Side-chain swaps in an antibody Fv designed against a MoaD/ThiS family protein

The target is a MoaD/ThiS family protein from Anaerolinea thermolimosa.

Target sequence: MRNWDEARSLTGLSCLITMVSIMEINLYATLRSLVGQKKLELAWQPDLTLRGLLTRLTESYPSLQGKILDGDGSIVSHVRVFVNGRDAVFLPEGLDAQIAPGDKIDIFPPIGGGE

Starting Fv, with heavy (H:) and light (L:) chains each numbered sequentially: VH: QVQLVQSGAEVKKPGSSVKVSCKASGGSSDRLGISWVRQAPGQGLEWMGWIIISLGIINYAQKFQGRVIITADESSNTAYMELNSLKSEDTAVYYCAKQEDPDDDDDDFSVYVVLLIWGQGTMVTVSS VL: DIVLTQTPLSLPVSLGDQASISCRSSQSLLLSDGNNSLHWYLQKPGQSPKLLIYKASSRASGVPDRFSGSGSGTDFTLKISRVEAEDLGVYFCSQVSLDYHYTFGAGTKLELK

In silico complex, binder last:
Amino acid sequence: MRNWDEARSLTGLSCLITMVSIMEINLYATLRSLVGQKKLELAWQPDLTLRGLLTRLTESYPSLQGKILDGDGSIVSHVRVFVNGRDAVFLPEGLDAQIAPGDKIDIFPPIGGGE
Amino acid sequence: QVQLVQSGAEVKKPGSSVKVSCKASGGSSDRLGISWVRQAPGQGLEWMGWIIISLGIINYAQKFQGRVIITADESSNTAYMELNSLKSEDTAVYYCAKQEDPDDDDDDFSVYVVLLIWGQGTMVTVSS
Amino acid sequence: DIVLTQTPLSLPVSLGDQASISCRSSQSLLLSDGNNSLHWYLQKPGQSPKLLIYKASSRASGVPDRFSGSGSGTDFTLKISRVEAEDLGVYFCSQVSLDYHYTFGAGTKLELK
């Protein structure tokens, strides 16, 4: 009865290929200029939090360091992060909110900049 | 070419709610940003919030956070503004306005967006 | 919160006069690309506001060249070189703030003497 196990193995490989989830992170305004693109992509992982996502983003794109998260891991003043259109400031879990693979992330820099 | 048509005037009692609609015609756009602005009689303009219909992103003025609900129906290209717990000082003309960057990039949102196209306004009167 | 202060609040004129309207911002509106995020609207009696000037000095489509905007940073001016009857109404300056919030000046009513 080894043919049953072989069919299950091939089905498993096909399912593995289709289960890779890529998150789309949208940048606006001057953040687009800093990175040179409108949309960024990251692979989703189980137990991903908003903080984890933003941390990986700034590690993958060094020009964003200090532009989204400050040194204590909080969102930089007047930067707006939206999760499925809702301002992250108003999420019950805040930066600890779990991020699903289909969640839409939009990031806006402050207008006018500091200095 | 985009035109904004708003729902008709309303008379409301204190403590009730009002929901104003704003239908965009002349194109369906994935960049359709709509702001809501009100003007009390003889007074200036007061921004309430905006929505980007295609993206579902909503931004409220701090004064109205918790009292205003901005929504949209993308299939009908219609934005809605609902104001709750009405008081007499909420008597005003309520405008919707299309946000665009006049120097036109096709960006979903620009730091230079302006209120380019305005609806005709909806008078909301709150009185006993 | 960025505050826009317009002066004067009322500007009586005769047709053909020059008119000048000031808008002062509590914070600089100059952005890193050299443009200012300061805009002007005209609301004629009984009408919705309409965009007049954007980025401090750029005229919107269809706006006559007798309208000009100038200034940078915190101090801005709208000038009308020769007032016509169709120019009467209330002029508002506006900006988009740090949190993508709009604010408006209180308005300047341009009216006949």

All structures and outcomes are computed rather than measured, with each effect inferred by comparing modelled interfaces.

The first candidate, L:L98Y/L:Y100M, is expected to be a weaker binder than the starting design. Originally, L:L98 rests against target H78 and forms a backbone hydrogen bond with target I111, while L:Y100 lies against target R80, F108 and I111 and hydrogen-bonds to the P109 backbone. The altered Fv cannot be placed with confidence, so contacts cannot show which swap is responsible. The starting design remains the parent sequence.

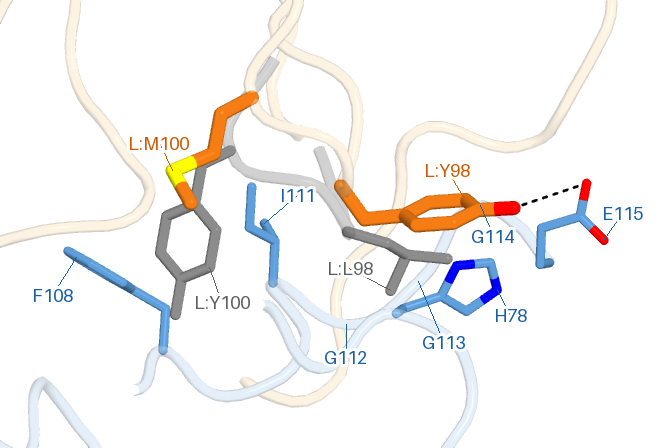
L:L98Y/L:Y100M near target H78, F108 and I111 to E115, with old side chains in gray, new ones in orange and target residues in blue. Each close-up shows one of several predicted models, with close polar atoms joined by dashes; only those that persist from model to model count as bonds in the text.

L:L98M, in CDR-L3, is predicted to be beneficial. Methionine keeps the contact with target H78 and the backbone hydrogen bond to I111, and adds packing against P110 and I111. Its flexible, unbranched side chain probably follows this nonpolar stretch of loop more closely than leucine does. The swap enters the parent sequence.

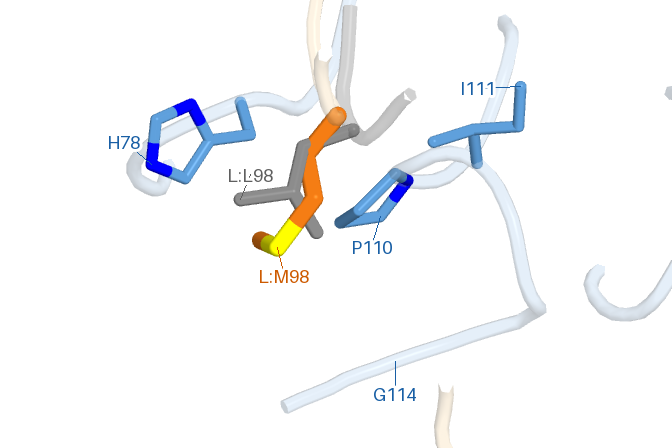
L:L98M with target H78, P110, I111 and G114.

L:V96L/L:Y100F is much less likely to bind, by the model. In the parent sequence both residues touch target I111. The swaps enlarge the first and strip the second of the hydroxyl that can bond to the target P109 backbone. No reliable pose emerges to distinguish crowding from a lost hydrogen bond, and neither swap is kept.

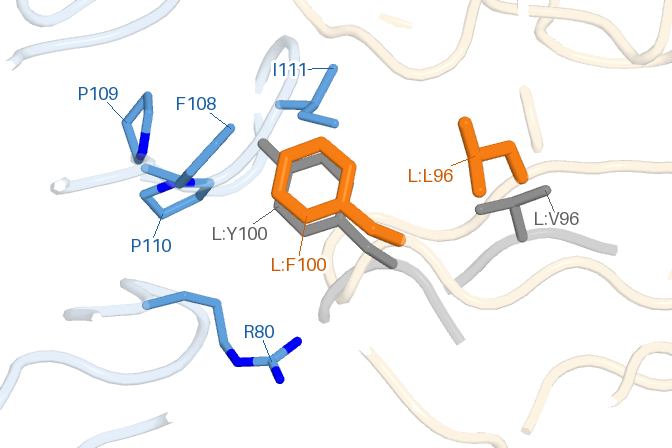
L:V96L/L:Y100F with target R80 and F108 to I111.

H:G56N/H:Y112I gives a better predicted binder. Position H:56, in CDR-H2, only grazes target N84 and G85 before and after, while H:112, in CDR-H3, trades a marginal contact with target G112 for one with I111. Elsewhere, L:L31 gains packing against target I111. These small shifts do not clearly explain the gain or single out either swap, and both are carried forward.

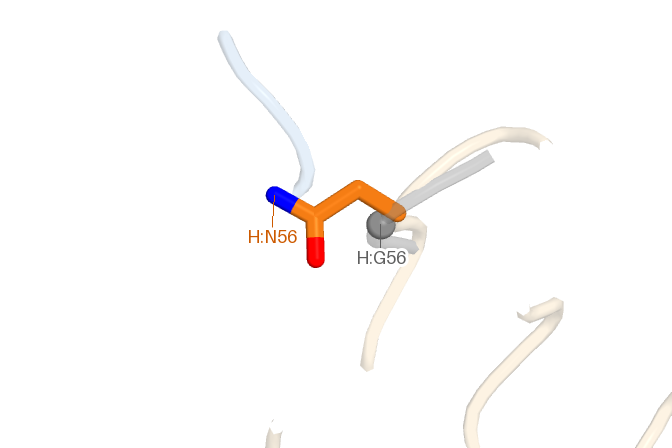
H:G56N, with no target residue close enough to be drawn.

The candidate H:N56G/L:Y100F is expected to be a far weaker binder. Restoring glycine leaves the faint contacts with target N84 and G85 as they were. Phenylalanine still sits against target R80, F108 and I111, but the hydrogen bond to the P109 backbone is gone. That loss is the likelier cause, although the pair does not isolate it. The parent sequence stands.

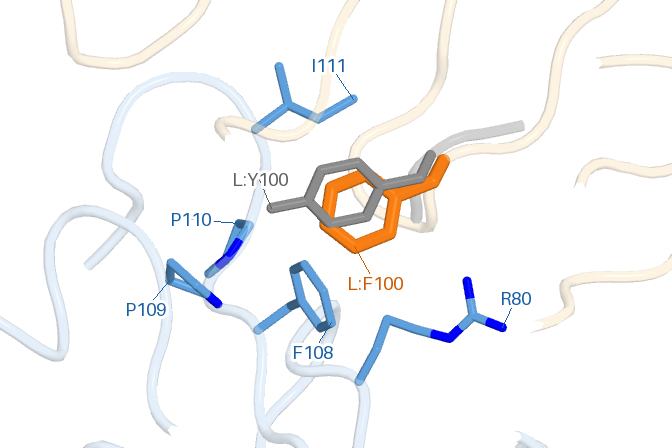
L:Y100F with target R80 and F108 to I111.

H:D108S is predicted to be deleterious and is dropped. The CDR-H3 aspartate lies against R32, on a target helix, and forms a salt bridge with it. Serine is shorter and uncharged and makes no lasting contact with the target, suggesting that this site needs the charge or reach of the carboxylate.

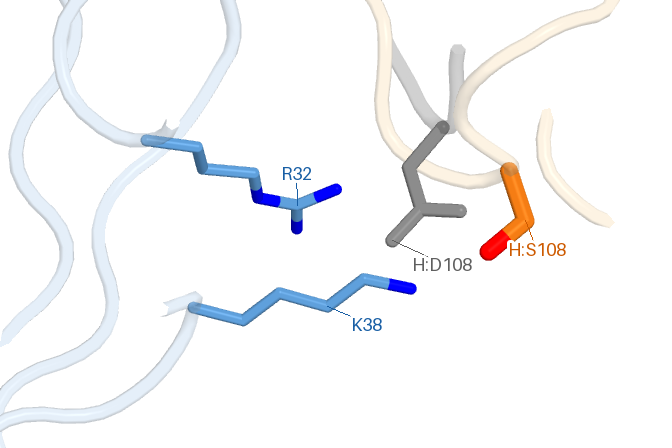
H:D108S with target R32 and K38.

With H:L55F, the Fv is a much poorer predicted binder. The CDR-H2 leucine nestles against Y28, on a target strand, and its backbone hydrogen-bonds to target K104. Phenylalanine merely brushes both residues and loses that bond. The larger, rigid ring probably cannot settle into the same space, so nonpolar character alone seems insufficient. Leucine stays.

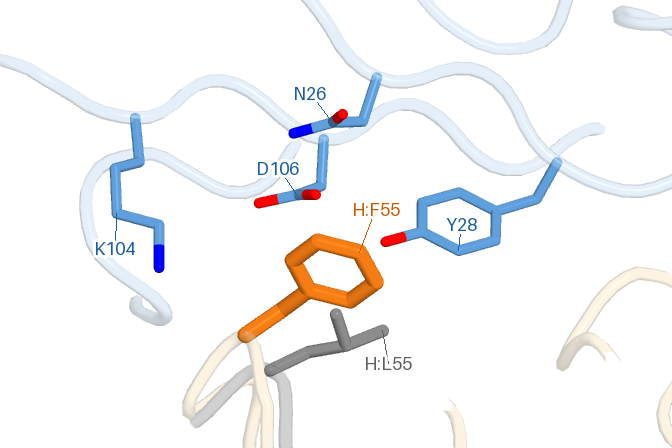
H:L55F with target N26, Y28, K104 and D106.

L:Y100F on its own is predicted to be strongly deleterious, and the complex can no longer be posed confidently. Only the hydroxyl is removed, which points to its hydrogen bond with the target P109 backbone as an anchor for the ring among target R80, F108 and I111. This loss could also account for the earlier candidates that replaced the tyrosine, which stays in the parent sequence.

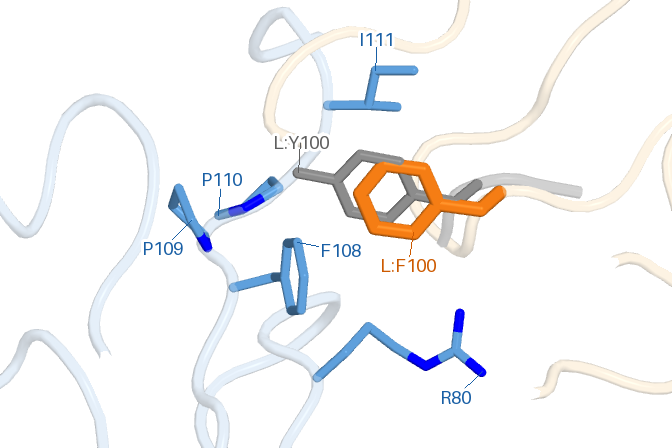
L:Y100F with target R80, F108, P109, P110 and I111.

The CDR-L1 swap L:S32Y is expected to yield a stronger binder. Serine touches only target E115, whereas tyrosine extends along G113, G114 and E115 at the target's C-terminus. Glycines leave their backbone exposed, which plausibly suits a flat aromatic ring. H:F109 also picks up a contact with target A29. This candidate becomes the parent sequence.

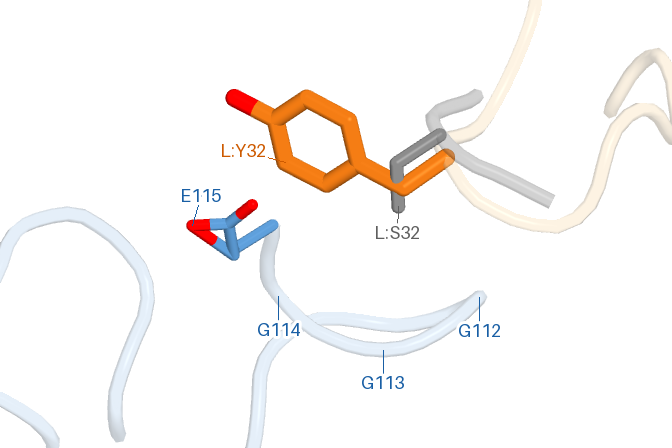
L:S32Y with target G112 to E115.

H:N56W/L:D33N is far less likely to bind, by the model. Asparagine at L:33 preserves the packing and backbone hydrogen bond with target G112, and tryptophan at H:56 only skims target G85 and K104. The losses lie elsewhere: H:I52 leaves target F108, H:F109 leaves target A29, and H:D108 loses a salt bridge with target K38, although H:V111 now reaches target F108. The heavy chain appears to shift, but either swap could be responsible. Both are discarded.

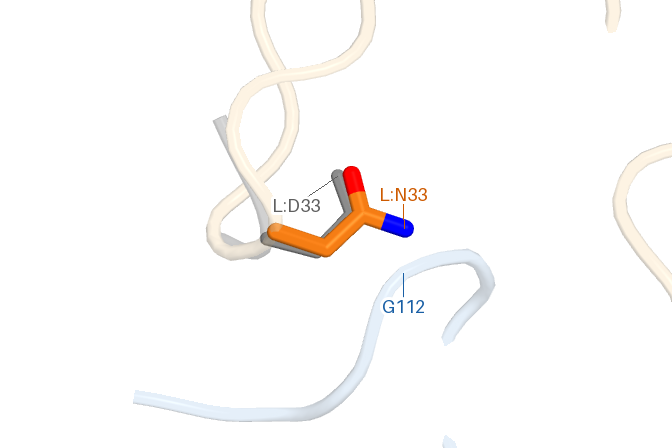
L:D33N with target G112.

L:D33S makes a much poorer predicted binder and is not kept. The aspartate sits against target G112 with a hydrogen bond between their backbones, whereas serine loses the bond and makes only glancing contact. H:I52 also parts from target F108, and H:F109 from target Y28 and A29. Since serine has the same backbone atoms, the aspartate side chain may act by holding CDR-L1 in a suitable shape.

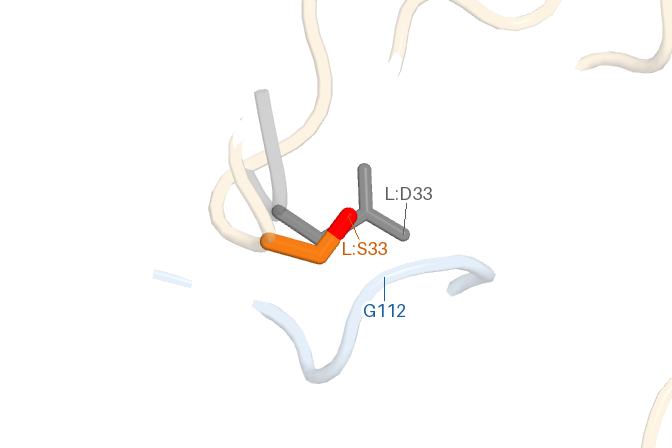
L:D33S with target G112.

The pair H:N56H/L:M98H is predicted to be deleterious. Histidine at L:98 hydrogen-bonds to target H78 but gives up methionine's contact with P110 and the backbone bond to I111. Position H:56 remains peripheral, near target G85, and H:F109 loses its contact with target A29. The new polar bond may be poor compensation for the fit along the target loop, though the swaps are not separated. The parent sequence is unchanged.

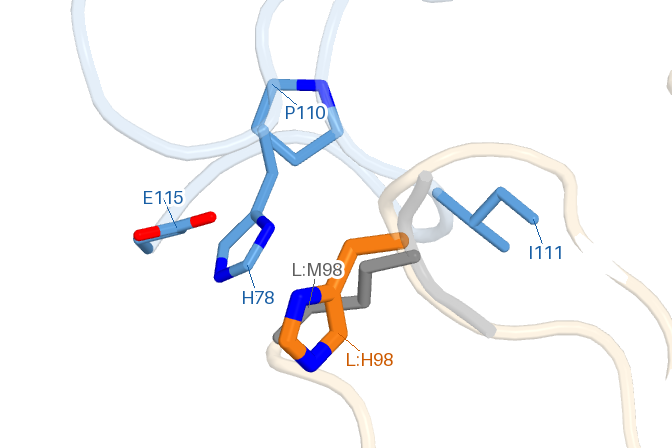
L:M98H with target H78, P110, I111 and E115.

H:S110V/L:H101Y is more likely to bind, by the model. Neither original residue holds a consistent contact with the target. Valine now meets target A29, a small nonpolar partner that H:F109 relinquishes, and tyrosine lies against target R80, whose flat guanidinium group suits an aromatic neighbour. Either contact may contribute, and both swaps join the parent sequence.

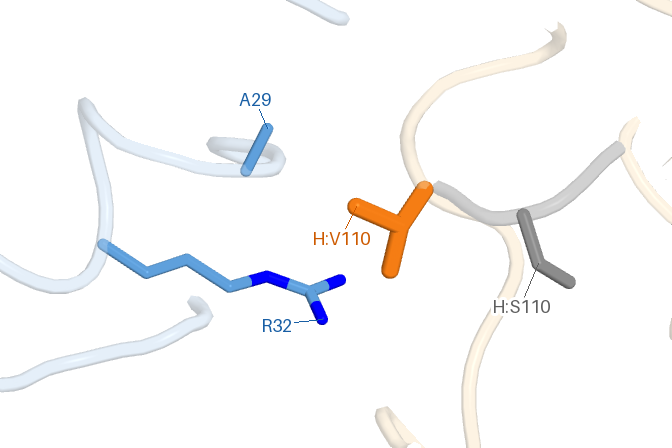
H:S110V with target A29 and R32, the old binder laid onto the new pose.

L:D99E is expected to give a weaker binder. The aspartate touches target H78 and uses its backbone to hydrogen-bond to target R80. Glutamate hydrogen-bonds to H78 and contacts both residues, but the backbone bond disappears. With the charge unchanged, the extra length may displace the CDR-L3 main chain. Aspartate is retained.

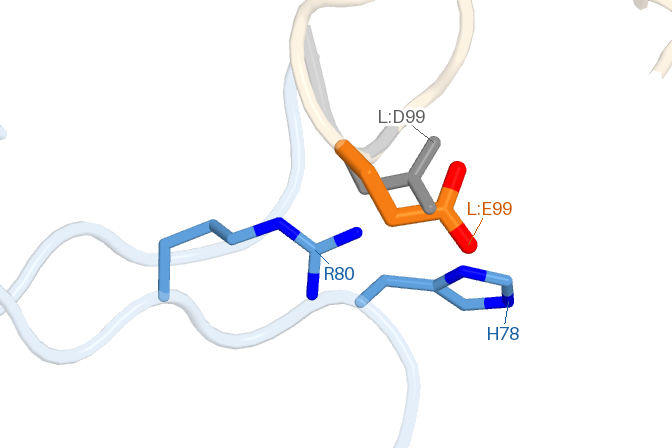
L:D99E with target H78 and R80.

H:I112Y/L:S97K is predicted to be strongly deleterious. Both original residues sit at the fringe of target I111. Tyrosine makes no stable contact, and lysine only brushes target I111, G113 and E115, without forming a salt bridge. Meanwhile L:Y32 loses target E115, and L:D33 loses its packing and backbone bond with target G112. A new backbone hydrogen bond from H:D108 to target R32 and renewed contact between H:F109 and target A29 do not compensate. Lysine may crowd the target's tail, but its role is not isolated, and neither swap is adopted.

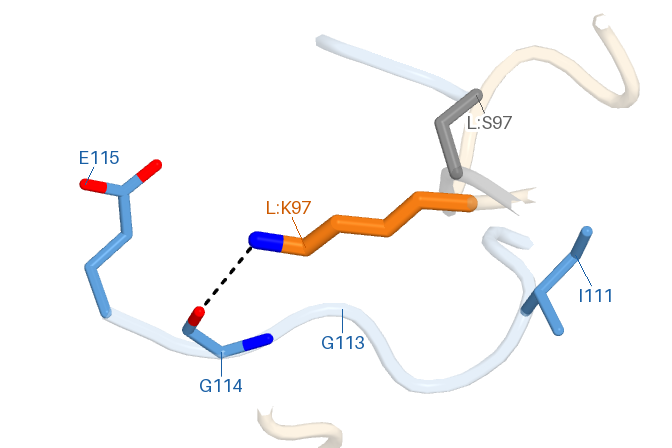
L:S97K with target I111, G113, G114 and E115.

H:I57V is predicted to be neutral. Valine, like isoleucine, is branched and nonpolar, and it covers the same strand residues of the target, F82, D106 and F108. The extra carbon of isoleucine seems to matter little here. With no clear gain, the parent sequence keeps isoleucine.

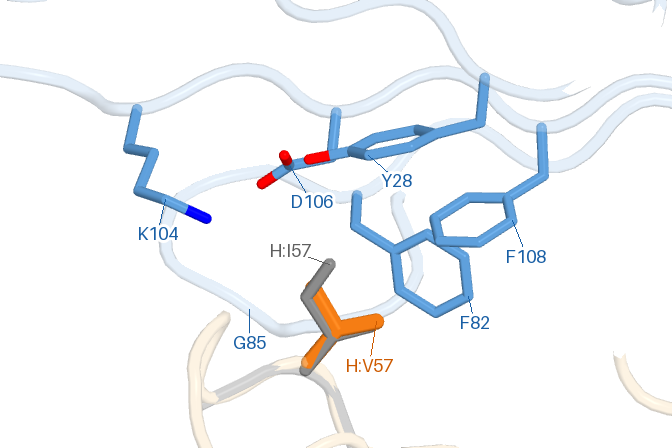
H:I57V with target Y28, F82, G85, K104, D106 and F108.

The best design overall carries H:G56N/H:S110V/H:Y112I and L:S32Y/L:L98M/L:H101Y. It is a far better predicted binder than the starting Fv, and its interface is modelled with confidence.

Final sequence: VH: QVQLVQSGAEVKKPGSSVKVSCKASGGSSDRLGISWVRQAPGQGLEWMGWIIISLNIINYAQKFQGRVIITADESSNTAYMELNSLKSEDTAVYYCAKQEDPDDDDDDFVVIVVLLIWGQGTMVTVSS VL: DIVLTQTPLSLPVSLGDQASISCRSSQSLLLYDGNNSLHWYLQKPGQSPKLLIYKASSRASGVPDRFSGSGSGTDFTLKISRVEAEDLGVYFCSQVSMDYYYTFGAGTKLELK

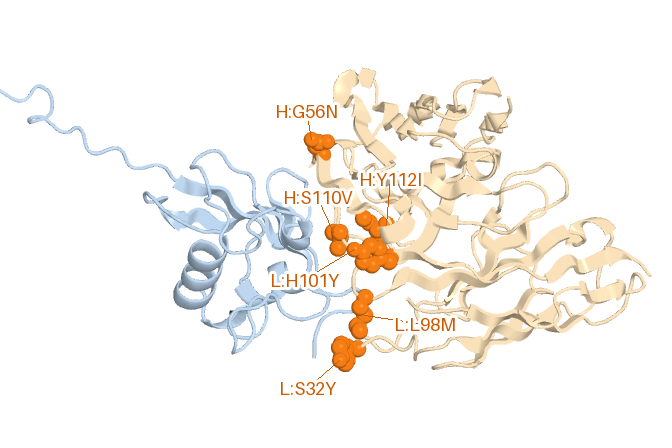
The whole final complex, with the target in pale blue, the binder in pale orange and side chains that differ from the start as orange spheres.

The predictions favor a binder that follows the target's C-terminal segment, from F108 to E115, with close packing and hydrogen bonds to its backbone. L:100 needs tyrosine, hydroxyl included, to reach target P109. Flexible, nonpolar methionine suits L:98 beside target P110 and I111, aspartate suits L:33 at target G112, and tyrosine at L:32 covers the glycine-rich end. L:L31, L:V96 and H:V111 complete the nonpolar surroundings of target I111. At target H78 and R80, the short aspartate is preferred at L:99, and the gain from L:Y101 is seen only together with H:V110, which meets target A29.

On the heavy chain, the model favors aliphatic side chains against the target's aromatic strand residues: leucine at H:55 for Y28, and isoleucine or valine at H:57 for F82 and F108. An acidic residue at H:108 pairs with target R32 and K38. Throughout, H:I58 and H:N59 are left unaltered, so the value of their hydrogen bonds to target G85 and R80 is untested. The predictions argue against removing the L:100 hydroxyl or the H:108 charge, placing phenylalanine at H:55, shortening L:33 to serine or lengthening L:99 to glutamate. More generally, they disfavor swaps that cost a backbone hydrogen bond, even when new contacts appear in its place.